The target was 3-oxoacyl-[acyl-carrier-protein] reductase FabG.

Target sequence: MQITSAAKPYPSGSIIMTASVAGLRANAGPTHYAASKAAVISLAQTCSYQLAGTGVRVNAICPGLIATNMTKHVYDMAELRGTQNKIGQLNPVQRGAVPDEVARVALFLGSDESSYVNGQAWAVCGGLSAGHPFVPDKTL

Starting antibody Fv, with VH and VL each numbered sequentially: VH: QVQLVQSGAEVKKPGSSVKVSCKASGYTSTNYYVDWVRQAPGQGLEWIGGIADRKDPTNYNAKFQGRVTITVDKSTTTAYMELSSLRSEDTAVYFCAREDIYDDEISPEVWGQGTTVTVSS VL: DIQMTQSPSSLSASVGDRVTITCKASQSIDDDLAWYQQKPGKAPKFLIYAASTRASGVPDRFSGSGSGTDFTLTISSLQPEDFATYFCQQLHIMPMTFGQGTKLEIK

The predicted pose of the binder on its target:
Amino acid sequence: MQITSAAKPYPSGSIIMTASVAGLRANAGPTHYAASKAAVISLAQTCSYQLAGTGVRVNAICPGLIATNMTKHVYDMAELRGTQNKIGQLNPVQRGAVPDEVARVALFLGSDESSYVNGQAWAVCGGLSAGHPFVPDKTL
Amino acid sequence: QVQLVQSGAEVKKPGSSVKVSCKASGYTSTNYYVDWVRQAPGQGLEWIGGIADRKDPTNYNAKFQGRVTITVDKSTTTAYMELSSLRSEDTAVYFCAREDIYDDEISPEVWGQGTTVTVSS
Amino acid sequence: DIQMTQSPSSLSASVGDRVTITCKASQSIDDDLAWYQQKPGKAPKFLIYAASTRASGVPDRFSGSGSGTDFTLTISSLQPEDFATYFCQQLHIMPMTFGQGTKLEIK
């Protein structure tokens, strides 16, 4: 079986990669995680150009904080330790995303409704990536 | 991938002090919390205390208040736990555990390999 | 201080068995409970947090349940590498306290 026979027919192809806001801005995640997610963003960009003329689109989704039991645990530990002020910058929506809020963007990017969206790194982050990061340990 | 490497085993006499080090390697956050936990031979785990990078080490187990000092050295990414007035019941393996804090992502806690402290005459 | 009491203190089981370990808190700790695995001569390994959520890389055979004062760690199909001592820890009130441990021996 040829690999090309498994490819989607032109023009309906859509490849969606999962990166993170950590690939877009400082201090959103550990350094090695941030570097790997920046690489995913670069892959979406470079692969979109390599697929020029094929009708296949390549995009990255860059989620911000997703509300999980892990985020609850960290917030609970901060309260226990008295280190609530060390929880990082929160987004303007003032909560983590429900996983479906990210999934719906992936669905849109996979559909023909997003036919002119290509090579993008779309932040789904409640506005986290739109602001200036706080410099760690800086006080006014 | 933070890794914690602790100082080597120590043998101490009663009444002396011990200072155990816990060095973090790899890329680390400037926002973190370090806990110290000990385990006497054949016993369970006992929390000693913990420190964050910008506040008093106010998180001491009252059992150790007055005998323990926990500090950090940002220039070497090393945390220290010093226990004074050592007694034979302080014989234990001492562990450090570290949690790095970021805006968007949370690193799970990482544990050092442990440091055996033996207090004997 | 909150006392954490584990049951049983030790347990022998065969590969493939379903194993249940319980942990009881002296007062309500909501779901602020963690489970750890410790192999001889090693540091504890984080298994479960928030009573029921597996840490990254923990096999699906490990599960946690409970809230308030009564908590359970279950291993659904015991494997040879699961020989270890298991500790619960409350994370609700300082000082953080641990159960006395449950030693799991595999026949």
């Amino acid at each position: 079986m040829q690999i090309t026979s498994a490819a989607k027919p032109y023009p309906s192809g859509s490849i969606i990669m999962t990166a993170s806001v950590a690939g877009l801005r400082a201090n959103a995640g550990p350094t090695h995680y941030a570097a790997s997610k920046a690489a995913v963003i670069s892959l979406a960009q470079t692969c979109s150009y390599q697929l020029a003329g094929t009708g296949v689109r390549v995009n990255a989704i860059c989620p911000g904080l997703i509300a999980t039991n892990m985020t609850k645990h960290v917030y609970d530990m901060a309260e226990l330790r008295g280190t609530q002020n060390k929880i990082g910058q929160l987004n303007p929506v003032q909560r983590g995303a429900v996983p479906d809020e990210v999934a719906r963007v992936a669905l849109f990017l996979g559909s023909d409704e997003s036919s002119y969206v290509n090579g993008q790194a779309w932040a789904v982050c409640g506005g986290l990536s739109a602001g200036h990061p706080f410099v760690p340990d800086k006080t006014l | 991938q933070v890794q914690l490497v602790q100082s080597g085993a120590e043998v101490k006499k009663p009444g002396s002090s011990v200072k155990v080090s816990c060095k973090a390697s790899g890329y680390t956050s400037t926002n973190y919390y370090v806990d110290w936990v000990r385990q006497a031979p054949g016993q369970g785990l006992e929390w000693i205390g913990g420190i964050a990078d910008r506040k008093d080490p106010t998180n001491y187990n009252a059992k150790f208040q007055g005998r323990v000092t926990i500090t950090v050295d940002k220039s070497t990414t090393t945390a220290y736990m010093e226990l004074s007035s050592l007694r034979s019941e302080d014989t234990a393996v001492y562990f450090c555990a570290r949690e790095d804090i970021y805006d968007d992502e949370i690193s799970p806690e990482v544990w050092g390999q442990g440091t055996t402290v033996t207090v004997s005459s | 201080d909150i006392q954490m009491t584990q049951s049983p203190s030790s347990l022998s089981a065969s590969v493939g068995d379903r194993v249940t370990i319980t942990c009881k808190a002296s007062q309500s700790i909501d779901d602020d409970l963690a489970w750890y695995q410790q192999k001889p001569g090693k540091a504890p390994k984080f298994l479960i947090y928030a009573a029921s959520t597996r840490a990254s890389g923990v096999p699906d055979r490990f599960s946690g349940s409970g809230s308030g004062t009564d908590f359970t760690l279950t291993i659904s199909s015991l494997q040879p590498e699961d020989f270890a001592t298991y500790f619960c820890q409350q994370l609700h009130i300082m000082p953080m306290t641990f159960g006395q441990g449950t030693k799991l021996e595999i026949k």

Every structure and every effect on binding described here came from computation, not from experiment.

## Mutant 1: VH I101F

VH I101, in CDR-H3, only grazed target K86 and I87. Replacing it with phenylalanine was predicted to be beneficial. F101 packed against both residues and reached target V74, probably because the larger ring filled space that isoleucine had left open. This mutant became the parent, the design on which further mutations were made and against which they were judged.

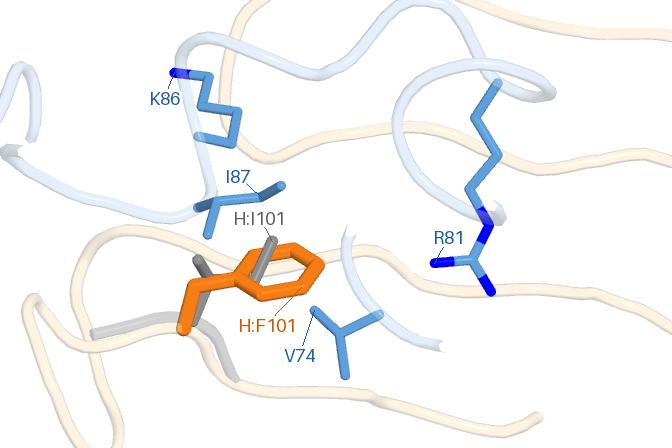
VH I101F beside target V74, K86 and I87, with the old side chain gray, the new one orange and target residues blue. Only one of the repeated predictions is pictured each time, with dashes for its possible hydrogen bonds; the text follows the consensus of the predictions, so the two can differ.

## Mutant 2: VH D53S

In CDR-H2, VH D53 formed a salt bridge with target K86 but lay near the like charge of target D137. Serine was predicted to be neutral, and the parent was kept. S53 made no lasting contact, while VH D56 and P57 gained contacts nearby. Losing an attraction and a repulsion together may have evened out.

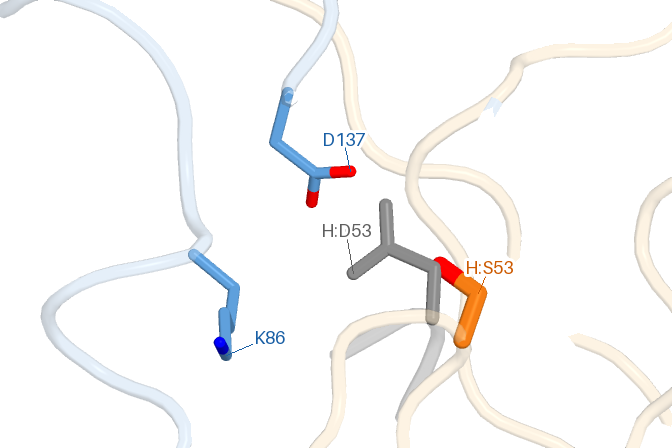
VH D53S with target K86 and D137.

## Mutant 3: VL L91I

VL L91, in CDR-L3, rested against the helical target residue M77. The predicted effect of isoleucine was neutral, so leucine stayed. I91 packed against the same methionine, suggesting that either hydrophobic isomer could serve here.

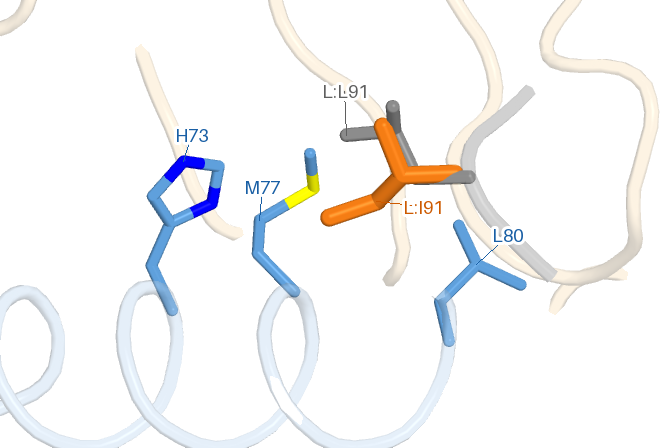
VL L91I near target H73, M77 and L80.

## Mutant 4: VH D35Y and D104Y

VH D35, in CDR-H1, formed a salt bridge with target R81. VH D104, in CDR-H3, lay against target A28, G64, L65 and L128, with a backbone hydrogen bond to A28. Changing both to tyrosine was predicted to be deleterious, and neither was kept.

Y35 hardly reached R81, while Y104 retained the backbone bond but lost L128. The missing salt bridge was a plausible cause, although the two mutations were not separated.

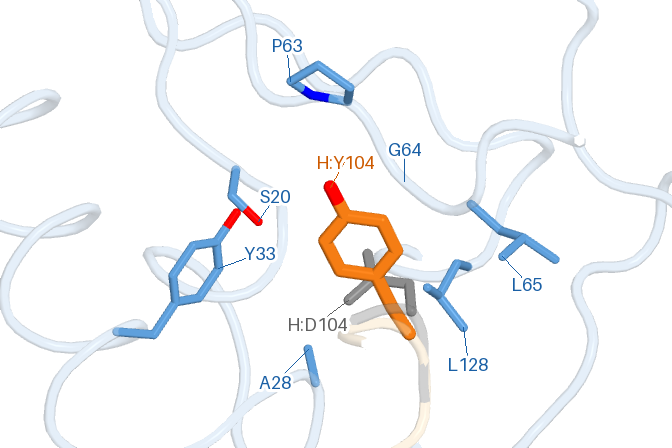
VH D104Y among target A28, G64, L65 and L128.

## Mutant 5: VL M96W

VL M96, in CDR-L3, packed against target L80. Tryptophan was predicted to be deleterious and was dropped. The model could not place W96 reliably, so contacts offered no explanation, and crowding by the large ring remained only a guess.

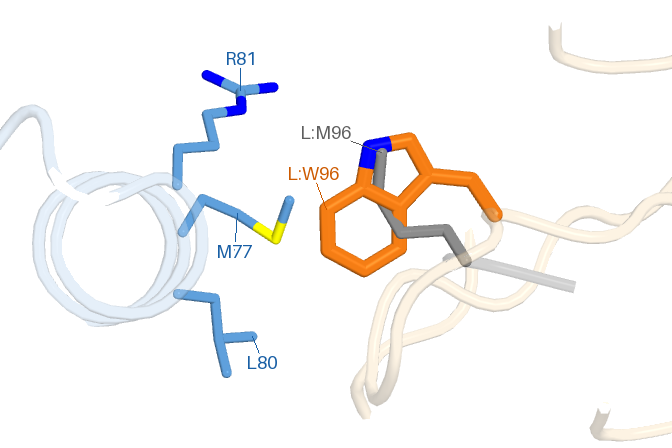
VL M96W with target M77, L80 and R81.

## Mutant 6: VH I106P and VL M96L

VH I106, in CDR-H3, touched the helical target residues M70, T71 and V74, and VL M96 touched target L80. Together, proline and leucine were predicted to be strongly beneficial, and the double mutant became the parent.

P106 kept M70 and T71 but not V74, and L96 only brushed L80. Elsewhere, VH R54 gained a salt bridge to target D137, and VH Y102 met target N27. Local packing did not explain so large a gain. Proline may have stiffened the loop in a useful shape, but neither mutation could be credited alone.

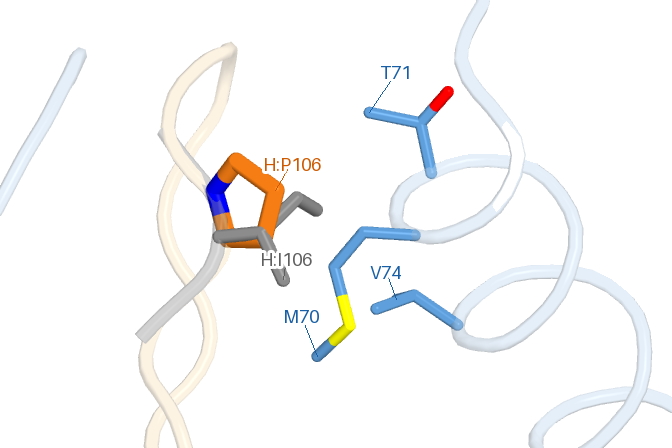
VH I106P beside target M70, T71 and V74.

## Mutant 7: VH Y27R

VH Y27, in CDR-H1, leaned on target T31. For arginine the prediction was strongly deleterious, and tyrosine was retained. R27 found no stable partner, and distant contacts disappeared, including the hydrogen bond from VH E105 to target Y33. The ring may have helped seat the whole Fv in a way that a flexible, charged side chain could not.

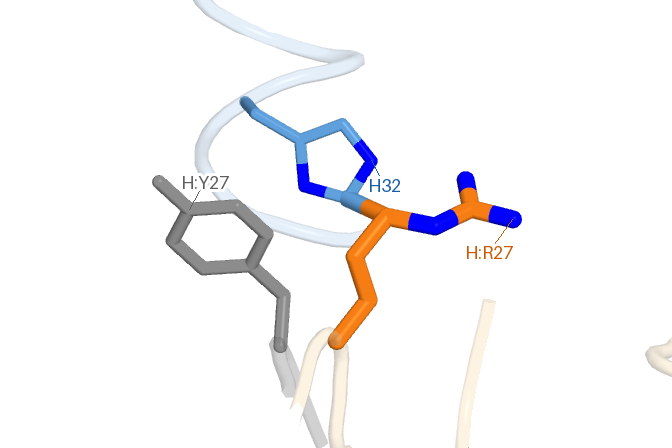
VH Y27R near target H32, with the old binder superimposed on the new pose.

## Mutant 8: VH D103F

VH D103, in CDR-H3, formed a salt bridge with target R25 and packed against target N27, G88 and Q89. It also hydrogen-bonded to the backbones of N27 and Q89. Phenylalanine was predicted to be strongly deleterious and was not carried forward.

F103 kept only the packing with G88 and Q89. A nonpolar ring probably could not replace a small carboxylate among these polar loop groups, and even the bond between the two backbones was lost.

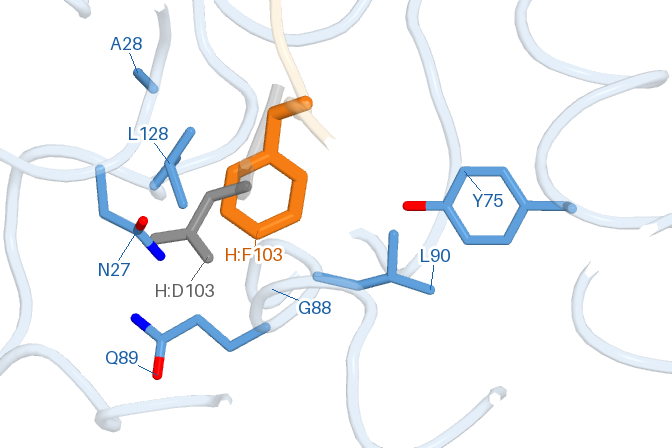
VH D103F among target N27, G88 and Q89.

## Mutant 9: VH Y27W and D104N

In the parent, VH Y27 touched target T31, and VH D104 touched target A28, G64 and L65. Tryptophan with asparagine was predicted to be neutral, leaving the parent unchanged.

W27 still packed against T31. N104 kept the backbone bond to A28 and added a hydrogen bond to the L65 backbone. Unless opposing effects cancelled, VH position 27 accepted another large aromatic residue, and VH position 104 did not need a charge.

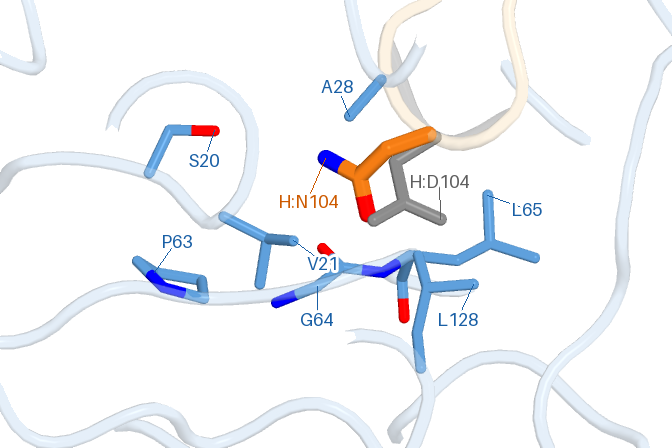
VH D104N with target A28, G64, L65 and L128.

## Mutant 10: VH Y27H and P57T

VH Y27 packed against target T31, while VH P57, in CDR-H2, lay on target G82 and T83. Introducing histidine and threonine was predicted to be strongly deleterious, and both were discarded. Each new residue made only glancing contact, and VH F101 lost target K86. Looser packing in both loops was a likely cause, with each mutation's share unknown.

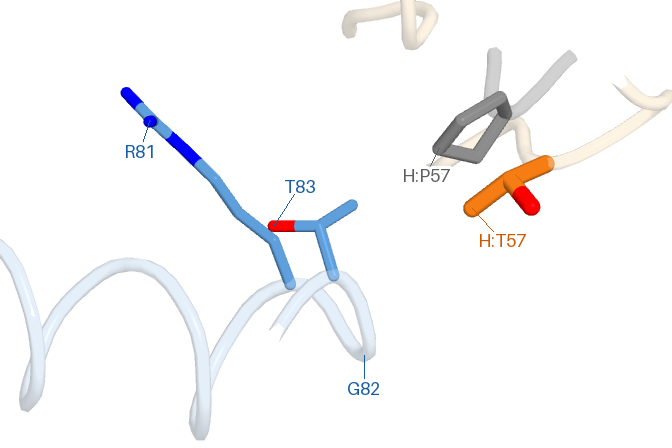
VH P57T beside target R81, G82 and T83.

## Mutant 11: VH F101I and D103Y

VH F101 packed against target K86 and I87, and VH D103 made its polar contacts with target R25, N27 and Q89. Isoleucine with tyrosine had a strongly deleterious predicted effect, so the parent stood.

I101 held only I87. Y103 spread over target N27, A28, G88, L90 and P136 but formed none of the aspartate's polar bonds. As in mutant 8, aromatic packing seemed a poor substitute, though the loss of F101 may also have contributed.

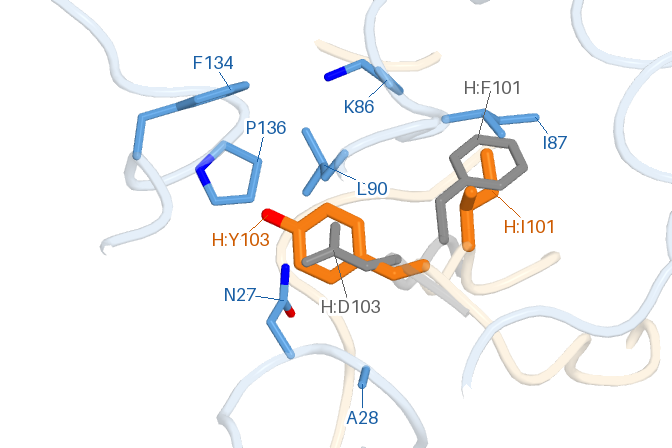
VH D103Y and F101I with target N27, A28, K86, I87, L90 and P136.

## Mutant 12: VH D104V

VH D104 sat against target A28, G64 and L65, its backbone bonded to that of A28. Valine was predicted to be beneficial, and this mutant became the parent.

V104 preserved all those contacts. This largely nonpolar patch probably suited a compact hydrophobic residue better than aspartate or asparagine, which are costly to strip of water, or bulky tyrosine. The gain came despite the loss of salt bridges from VH R54 to target D137 and from VH D103 to target R25, suggesting that neither was essential.

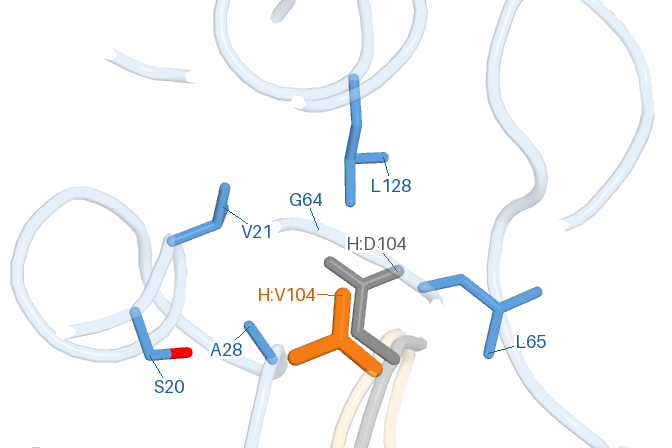
VH D104V among target A28, G64, L65 and L128.

## Mutant 13: VH R54N

VH R54, in CDR-H2, had no persistent target contact in the new parent. The change to asparagine was predicted to be neutral and was not adopted. N54 had no partner either, consistent with a position that contributed little in this background.

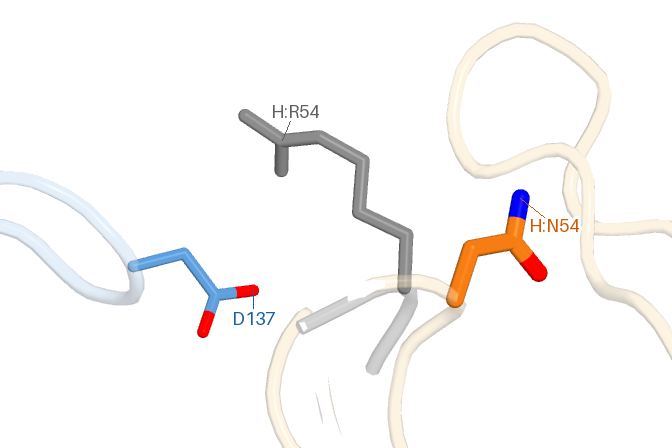
VH R54N and target D137.

## Mutant 14: VH T28Q and N59E

VH T28, in CDR-H1, made no lasting contact, whereas VH N59, in CDR-H2, hydrogen-bonded to the backbone of target R81. Glutamine and glutamate together were predicted to be deleterious, and the parent was retained.

Q28 remained unengaged, E59 only skimmed R81, and framework residue VH K74 lost its salt bridge to target D137. Glutamate lacks the amide hydrogen-bond donor of asparagine, which made N59E the likelier cause, though it was not tested alone.

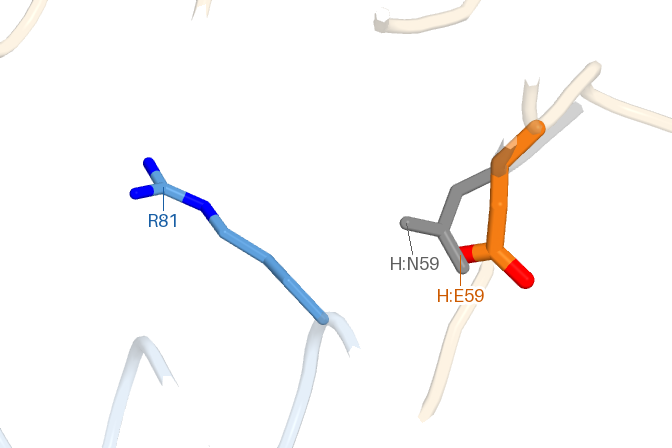
VH N59E beside target R81.

## Mutant 15: VH F101I

VH F101 lay against target V74, K86 and I87. Restoring isoleucine alone was predicted to be strongly deleterious, so phenylalanine stayed. I101 reached only I87, and VH E105 lost its hydrogen bond to target Y33. This agreed with mutant 1, suggesting that the ring spanned a gap too wide for isoleucine.

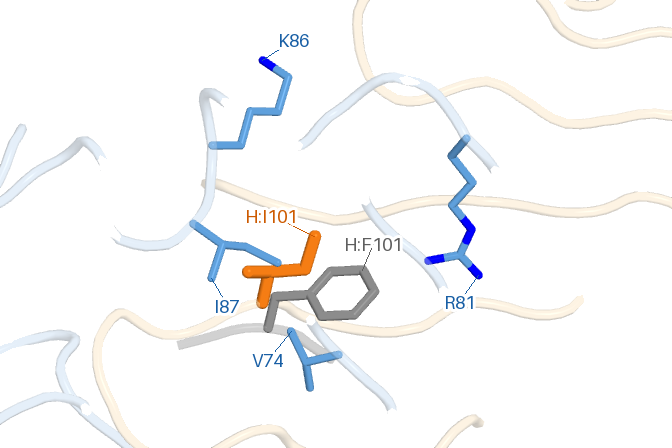
VH F101I with target V74, K86 and I87.

## Mutant 16: VL T53V

VL T53, in CDR-L2, was in marginal contact with target N69. With valine the prediction was neutral, and the parent did not change. V53 packed against N69, but exchanging a hydroxyl for a methyl apparently mattered little at this light contact.

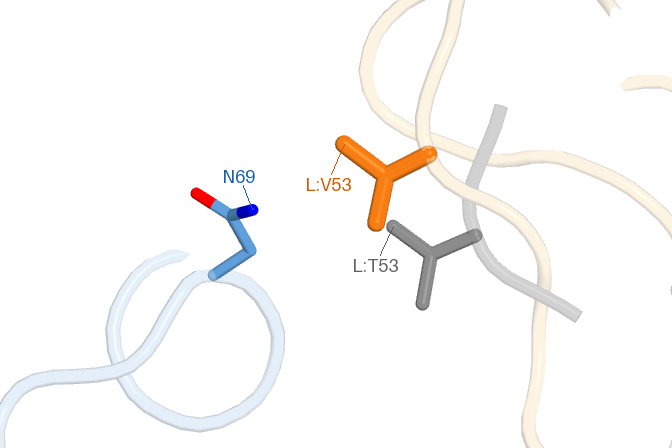
VL T53V beside target N69.

## Mutant 17: VH Y102W

VH Y102, in CDR-H3, lay along the target loop from N27 to P30. Tryptophan was predicted to be deleterious and was rejected. W102 kept target N27, G29 and P30 but lost A28, and VH D56 lost its salt bridge to target K86. The larger ring may have fitted the loop less closely and shifted the binder.

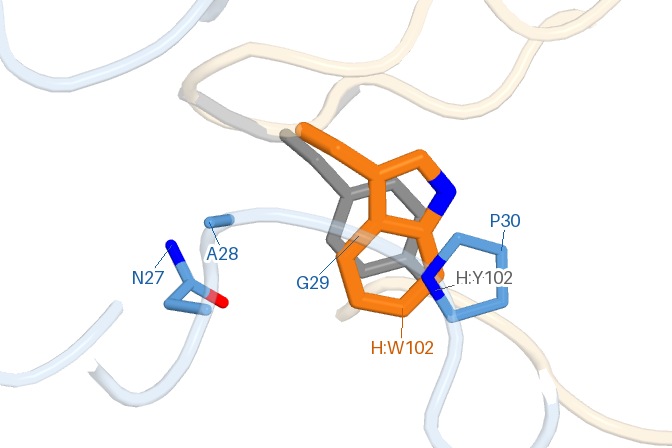
VH Y102W along target N27, A28, G29 and P30.

## The final design and what FabG favored

Mutant 12 was the best design overall. It carried VH I101F, D104V and I106P with VL M96L, a combination predicted to be strongly beneficial relative to the start, and its interface was modelled with confidence.

Final sequence: VH: QVQLVQSGAEVKKPGSSVKVSCKASGYTSTNYYVDWVRQAPGQGLEWIGGIADRKDPTNYNAKFQGRVTITVDKSTTTAYMELSSLRSEDTAVYFCAREDFYDVEPSPEVWGQGTTVTVSS VL: DIQMTQSPSSLSASVGDRVTITCKASQSIDDDLAWYQQKPGKAPKFLIYAASTRASGVPDRFSGSGSGTDFTLTISSLQPEDFATYFCQQLHIMPLTFGQGTKLEIK

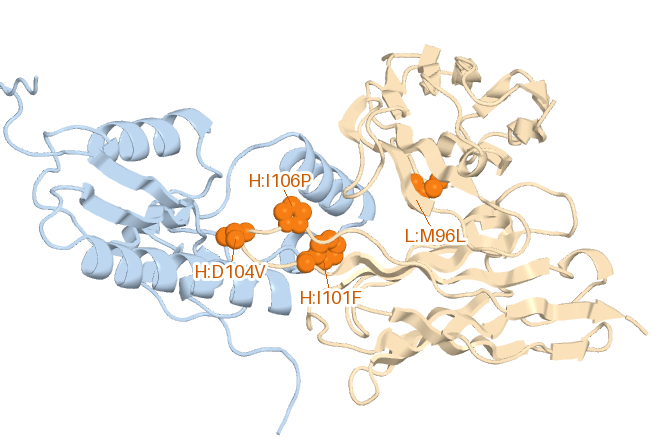
The final complex, with the target pale blue, the binder pale orange and side chains that differ from the start as orange spheres.

The predictions favored an interface centered on CDR-H3 of VH. They preferred phenylalanine at 101 against target V74, K86 and I87, and tyrosine at 102 along target N27 to P30. Position 103 called for a small hydrogen-bonding aspartate beside target N27 and Q89, while 104 did best with a compact hydrophobic valine against target A28, G64 and L65. Proline at VH 106 was favored in combination with leucine at VL 96.

Outside that loop, the predictions favored a large aromatic residue at VH 27 against target T31. On the weaker evidence of double mutants, they also supported keeping VH D35 and N59 as polar partners of target R81, and VH P57 nearby. VH 53 and 54 and VL 53 and 91 tolerated the mutations tried.

The changes to avoid, by these predictions, were aromatic residues at VH 103, isoleucine at VH 101, arginine at VH 27, and tryptophan at VH 102 or VL 96.